# Side-chain replacements in a nanobody against a Niastella yeongjuensis protein

The target was a peptidase S12 Pab87-related C-terminal domain-containing protein from Niastella yeongjuensis, possibly a single domain of it.

Target sequence: MLYGKPYKLPIDVPVDSLLLKKYVGHYVFTPTFSMDITVEEGKLVAQPVGQPKTVMLAEKDNYFCALEKDACLEFLINETGSCNEAVLHQGSSEHHGKRQ

Starting nanobody (VHH): QVQLQESGGGLVQAGGSLRLSCAAAGRTSDLNTMGWFRQAPGKEREFVGTMALFFGYTYYADSVKGRFIISRDNAKNTVYLQMNSLKPEDTAVYYCAAAVEFVKNSDDYDYWGQGTQVTVSS

Predicted structure:
């Protein structure tokens, strides 16, 4: 946050509920890191195994970020309209997760 | 194959602040957790706080909640411990630790640093 100036407010655009449902599932990123994606009260919710739930804010239809965490999830829709992969963005790093 | 180096320790008056750094080097891409521990003379090493590296979750010992803040610099594989409102009871050697798996508050970590001394005078 920059002191003395307006800080850019978090973006949370509306996302179609049917599209949100396509992202629901369990995603494995490494042998020791995975997370569950759910939809709760119309919002995408991420829960890494063993960790608390985090409500994700939509920057666009397939790109969601945690408000107080430097982490964003990008969901990839394939040619059949299914989502079998997500990308976790942290700073300049990318981690690919496969839906189980 | 991971090396951890703490820095930022020193002498500070009660009520003051200090920021510790822990830089991770080597095969860091598989790390899931980095955490902070401390050991005062004659006492067992105790948990201070932990950070999940893939999603940023933090968890703190009750004795430091609201006073200590863990943060990170993803570009440098560095985790920080901001220590505020320091008390003489916070005097200890502070250790950074890292693990391939998520570790919340146990000492079941794979890699440990050498420690940095923090001394809080009254």
């Amino acid at each position: 946050m920059l002191y003395g100036k307006p800080y850019k407010l978090p973006i949370d655009v509306p996302v179609d509920s049917l599209l949100l449902k396509k992202y629901v599932g369990h995603y494995v990123f490494t042998p020791t890191f995975s997370m569950d994606i759910t939809v709760e009260e119309g919002k995408l919710v991420a829960q890494p195994v063993g960790q608390p739930k985090t409500v994700m804010l939509a920057e666009k239809d397939n790109y969601f970020c945690a408000l107080e965490k430097d982490a964003c999830l990008e969901f990839l829709i394939n040619e059949t309209g299914s989502c079998n992969e997500a990308v976790l963005h942290q700073g300049s790093s990318e981690h690919h997760g496969k839906r189980q | 194959q991971v090396q951890l180096q703490e820095s930022g320790g020193g002498l500070v008056q009660a009520g003051g602040s200090l920021r510790l750094s822990c830089a991770a080097a080597g095969r860091t891409s598989d790390l899931n957790t980095m955490g902070w521990f401390r050991q005062a003379p004659g006492k067992e090493r105790e948990f201070v706080g932990t950070m999940a590296l893939f999603f940023g979750y933090t968890y703190y010992a009750d004795s430091v909640k609201g006073r200590f803040i863990i943060s990170r610099d993803n570009a440098k594989n560095t985790v920080y411990l901001q220590m505020n409102s320091l008390k003489p009871e916070d005097t200890a050697v502070y250790y950074c630790a890292a693990a391939v798996e998520f570790v919340k508050n146990s000492d079941d970590y794979d890699y440990w640093g050498q420690g940095t001394q923090v001394t809080v005078s009254s």

The target site combined hydrophobic strand residues, including F33, M35, A46, A71 and L88, with polar Q90 and H95 and loop residues such as T32 and V49 through T54. Numbering is sequential along each chain, not an antibody scheme. All structures and binding effects were predicted by computation, and none was measured. Each mutant was built from, and compared with, the running best, initially the starting nanobody.

## F55K and E101Y

F55K with E101Y vs. the running best: weaker predicted binding. Binder F55, in CDR2, had occupied a largely hydrophobic pocket formed by target M35, A46, P48, T54, M56, A71 and L88, while binder E101, in CDR3, touched target T32. The mutant could not be placed reliably. Burying a charged lysine was plausibly costly, although the two effects were not separated.

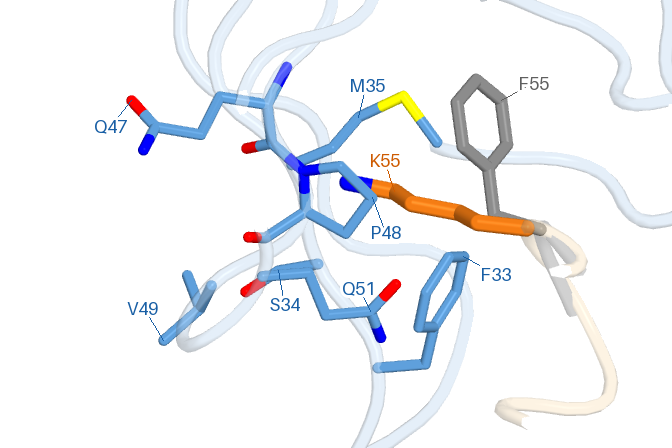
F55K overlaid on the earlier pose near target M35, P48 and Q51, with the old side chain gray, the new one orange and target residues blue. In every panel, a dashed line is a polar contact in that particular model; the text counts only contacts that most of the models share.

## F55M and Y57W

Our calculations indicated that F55M with Y57W disfavored complex formation. In CDR2, flexible methionine replaced the ring in the pocket, and bulkier tryptophan replaced the tyrosine resting against target P52. No dependable pose emerged. Both remained hydrophobic, suggesting that shape mattered at one or both positions.

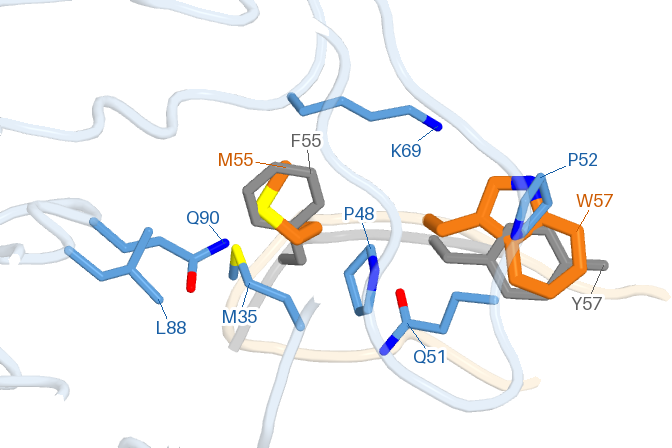
F55M and Y57W with target M35, P48, P52 and L88.

## L53Y and F54K

With L53Y and F54K, target recognition was predicted to deteriorate. Both CDR2 residues had hydrogen-bonded to target Q90 through their backbones, and binder F54 had also contacted target F33, L88 and H95. The mutant's placement was uncertain. Lysine probably suited that nonpolar surface poorly, but the tyrosine may also have contributed.

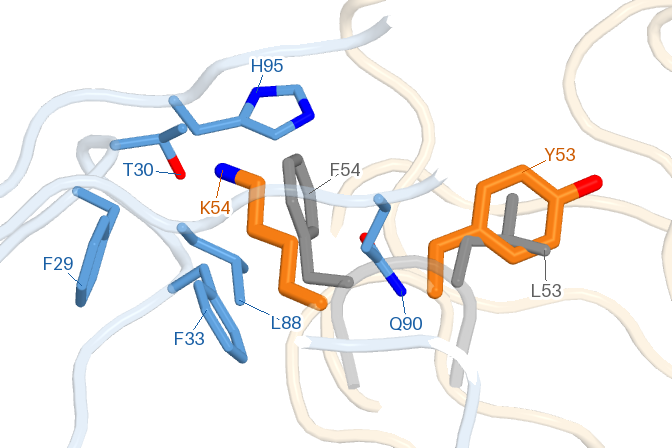
L53Y and F54K overlaid on the earlier pose near target F33, L88, Q90 and H95.

## S29R and F54V

S29R with F54V vs. the running best: stronger predicted binding. Binder S29, in CDR1, had lacked a stable contact, whereas arginine reached target H95. Valine retained the contacts with target F33 and L88 but gave up H95 and the backbone hydrogen bond to Q90.

Elsewhere, binder N32 met target F33, binder F55 exchanged target M35 for A66, and binder Y57 gained a hydrogen bond to the target K53 backbone. The smaller valine may have let CDR2 settle differently while arginine took over H95. Both replacements entered the running best.

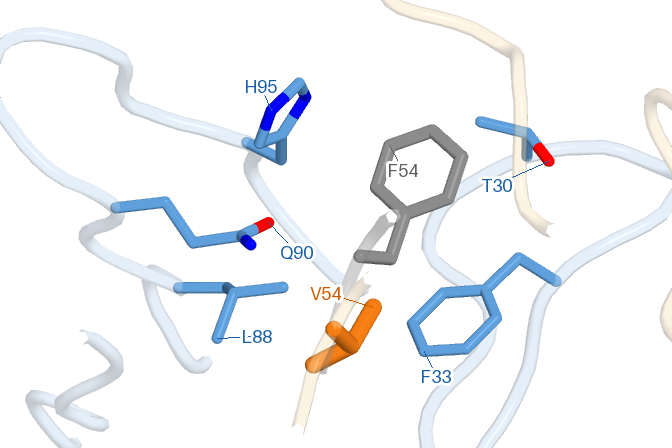
F54V with target T30, F33, L88, Q90 and H95.

## F102Y

Our calculations indicated that F102Y strongly disfavored complex formation. Binder F102, in CDR3, had lain against target G50 and Q51, and the tyrosine mutant had no reliable pose. Glycine lets a ring approach the backbone closely, and this fit may have left no place for an added hydroxyl.

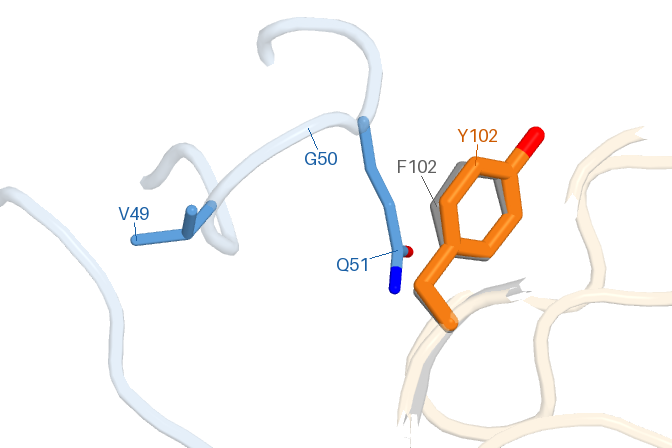
F102Y overlaid on the earlier pose near target V49, G50 and Q51.

## F55Y and Y57H

With F55Y and Y57H, recognition was expected to deteriorate sharply. Binder F55 had filled the pocket, while binder Y57 had contacted target P52 and hydrogen-bonded to target T54 and the K53 backbone. The binding geometry became uncertain. A buried hydroxyl, the shorter reach of histidine, or both could have been responsible.

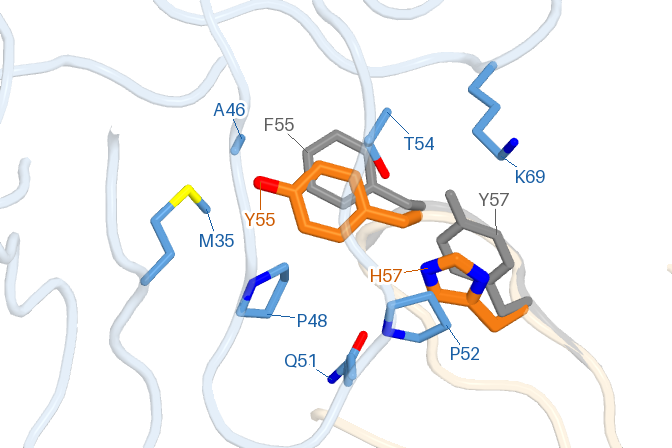
F55Y and Y57H overlaid on the earlier pose near target A46, P48, P52 and T54.

## V54A

V54A vs. the running best: weaker predicted binding. The alanine lost valine's contacts with target F33 and L88 and touched target K69 instead. The pose shifted, and binder F55 regained target M35. A methyl group was probably too small to hold CDR2 against the hydrophobic strand surface.

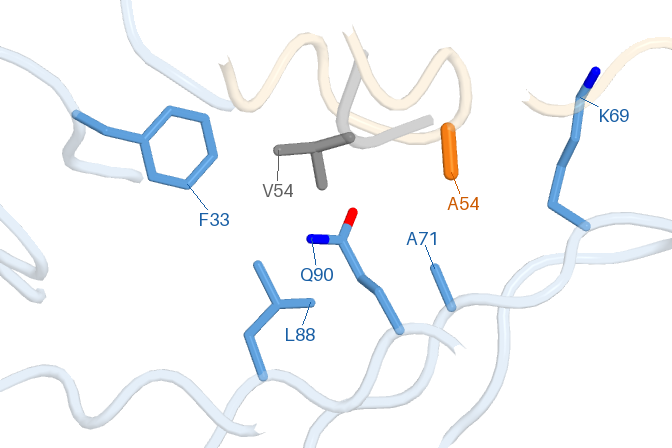
V54A with target F33, K69, A71, L88 and Q90.

## V100Y

Our calculations indicated that V100Y favored complex formation. This CDR3 position kept its backbone hydrogen bond to target T32 but lost valine's nonpolar contact with it. Binder D30, in CDR1, gained a hydrogen bond to target H95. The ring found no partner of its own, so the benefit may have been indirect. Y100 was carried forward.

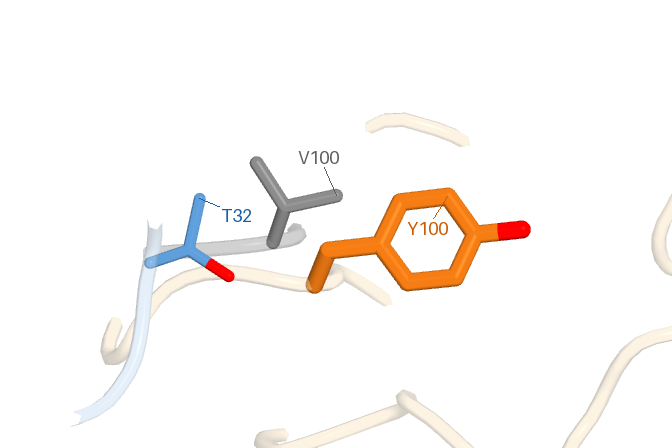
V100Y with target T32.

## E101K

With E101K, recognition was predicted to improve. Glutamate and lysine both lay against target T32, and no salt bridge appeared. The charge reversal may have suited the wider electrostatic environment, but the contacts did not explain the gain. K101 joined the running best.

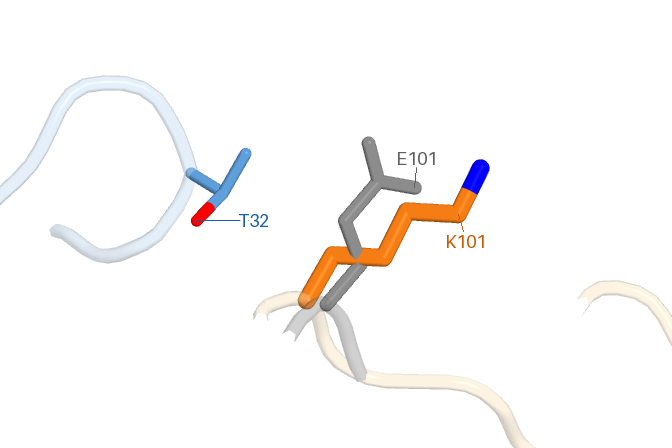
E101K with target T32.

## V54I

V54I vs. the running best: weaker predicted binding. Binder V54 had by then been touching target F33, L88 and Q90. Isoleucine kept the first two and engaged Q90 through a backbone hydrogen bond instead. Its extra carbon reached no new partner, suggesting that valine already filled the useful space.

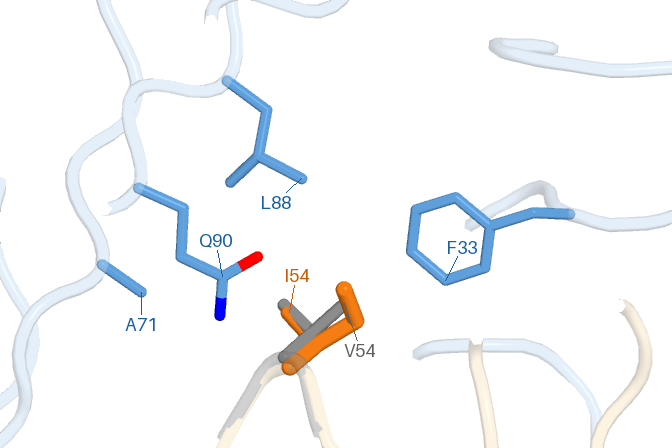
V54I with target F33, A71, L88 and Q90.

## V54F

Our calculations indicated that V54F, a return to the starting residue, disfavored complex formation. Phenylalanine kept target F33 and L88 and recovered H95 and the backbone hydrogen bond to Q90. Binder D30 gained target T30, and binder N32 traded target F33 for a hydrogen bond to the target T32 backbone.

Binder F55, however, lost target M56 and A66 while regaining M35. The larger residue may thus have altered its neighbor's seating in the pocket. This single reversion showed that valine itself was preferred in this background.

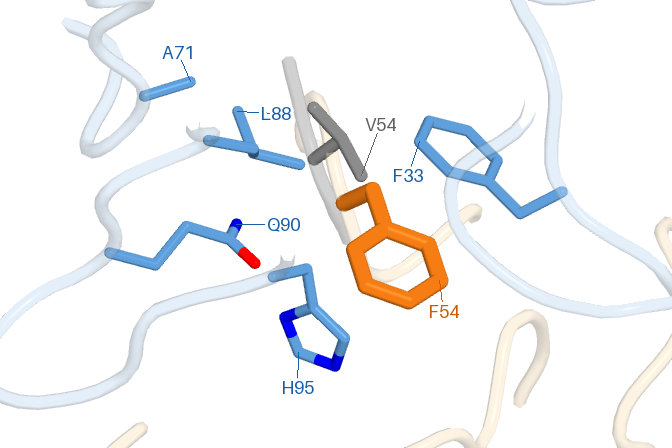
V54F with target F33, A71, L88, Q90 and H95.

## Y57F and F102R

With Y57F and F102R, recognition was expected to deteriorate markedly. The first removed the hydroxyl available for hydrogen bonding near target K53 and T54. The second put a flexible, charged chain where a ring had covered target G50 and Q51. No trustworthy pose resulted, and either change could have been the cause.

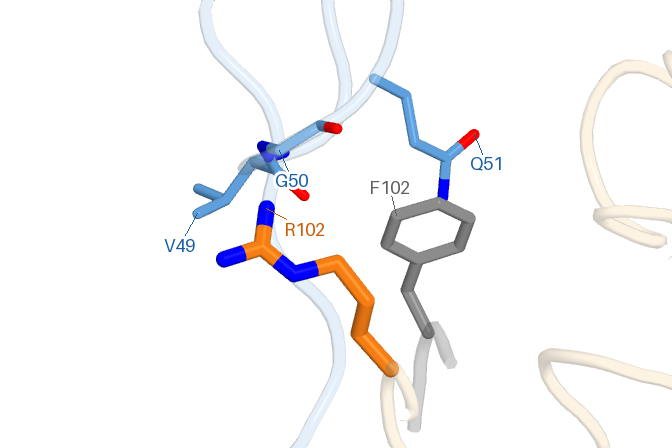
F102R overlaid on the earlier pose near target V49, G50 and Q51.

## Y57R

Y57R vs. the running best: much weaker predicted binding. Arginine preserved the hydrogen bond to the target K53 backbone but lost target P52 and T54. In the shifted pose, binder N32 reached target Q51 and binder V54 reached target P48. Binder R29 lost its hold on target E94 and H95, hydrogen bonds included. Tyrosine's combination of a flat ring and a hydroxyl apparently suited this loop better than a hydrogen-bond donor alone.

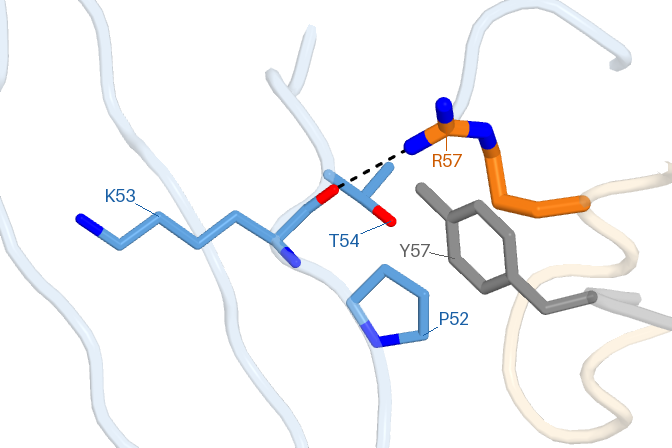
Y57R with target P52, K53 and T54.

## F55W

Our calculations indicated that F55W strongly disfavored complex formation. Tryptophan kept most pocket contacts, lost target A66 and added target F33, M35 and L88, but the pose moved. Binder D30 and N32 formed hydrogen bonds with target T32, and binder V54 with target Q90, while binder R29 disengaged from target E94 and H95. The larger ring seemingly fitted only by displacing the nanobody, a cost the added contacts did not offset.

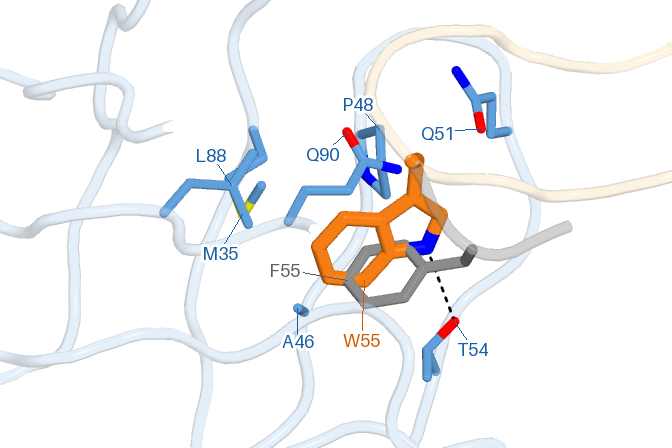
F55W with target M35, A46, P48, T54 and L88.

## F102E

With F102E, recognition was predicted to deteriorate severely. The ring against target G50 and Q51 became a carboxylate, and the complex could not be modelled with confidence. Like the tyrosine result, this suggested a preference for a flat, wholly nonpolar side chain here.

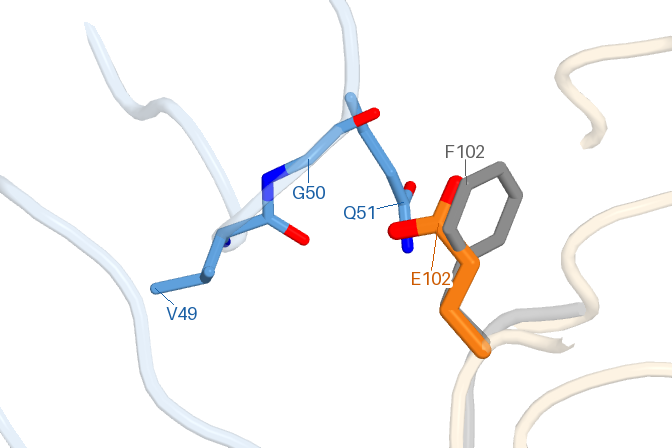
F102E overlaid on the earlier pose near target V49, G50 and Q51.

## F55I

F55I vs. the running best: much weaker predicted binding. Phenylalanine had spanned target A46, P48, T54, M56, A66 and A71, whereas the isoleucine mutant yielded no reliable pose. The shorter, branched chain probably could not fill the pocket. Together with F55W, this pointed to a requirement for size and shape as well as hydrophobicity.

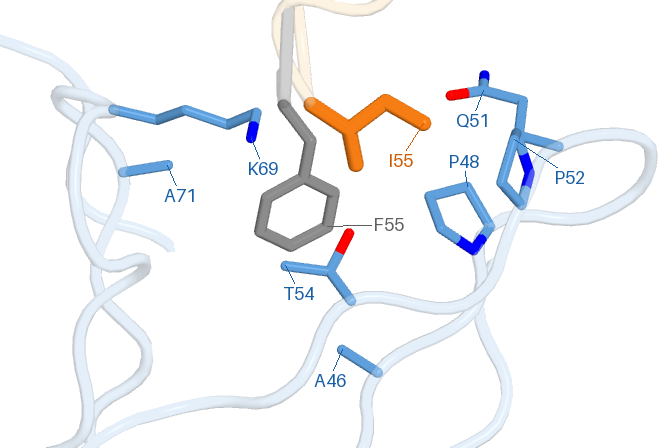
F55I overlaid on the earlier pose near target A46, P48, T54 and A71.

## K101R

Our calculations indicated that K101R strongly disfavored complex formation. Lysine had touched target T32, but arginine held no persistent contact, and the nanobody adopted a different pose. Positive charge alone therefore could not account for the preference for lysine, and the contacts left the size of the loss unexplained.

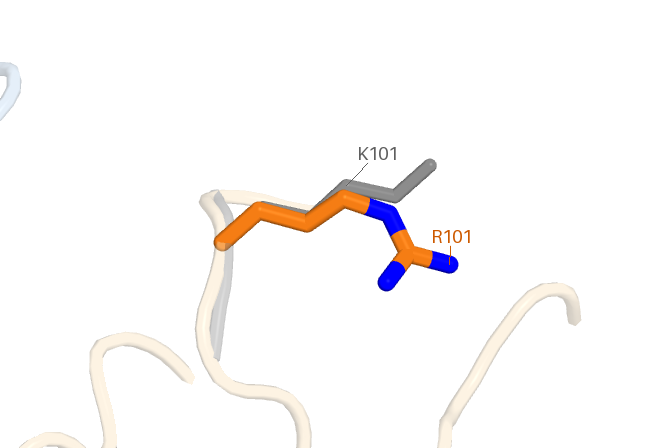
K101R with the old binder overlaid on the new pose and no target residue close enough to be drawn.

## Final design and target preferences

The best design overall carried S29R, F54V, V100Y and E101K. It was predicted to bind far better than the starting nanobody, with a confidently modelled interface.

Final sequence: QVQLQESGGGLVQAGGSLRLSCAAAGRTRDLNTMGWFRQAPGKEREFVGTMALVFGYTYYADSVKGRFIISRDNAKNTVYLQMNSLKPEDTAVYYCAAAYKFVKNSDDYDYWGQGTQVTVSS

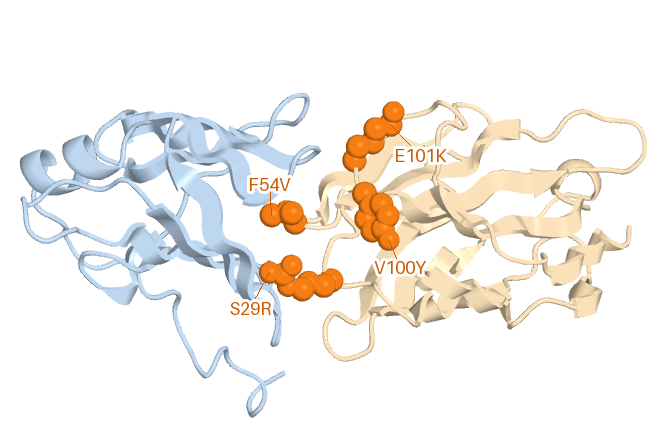
The final complex, with the target pale blue, the binder pale orange and side chains that differ from the start as orange spheres.

In CDR2, the predictions favored phenylalanine at binder position 55 for the pocket around target A46, P48, M56 and A71. Binder position 54 called for a compact hydrophobic residue against target F33 and L88, with valine preferred to alanine, isoleucine and phenylalanine. Tyrosine at binder position 57 supplied both a ring for target P52 and hydrogen bonds to target K53 and T54. Binder L53 added a backbone hydrogen bond to target Q90.

In CDR3, the predictions favored phenylalanine at binder position 102 against target G50 and Q51, and binder Y100 and K101 beside target T32, although the reasons for those last two remained unclear. In CDR1, binder R29 and D30 provided polar contacts with the target E94–H95 segment, and binder N32 touched target F33. R29 was never tested alone.

The calculations argued against a larger ring or a branched aliphatic chain at binder position 55, polar groups at 102, and arginine at 57 or 101. Even conservative replacements could be costly, and added contacts did not compensate when the pose shifted and binder R29 lost target E94 and H95.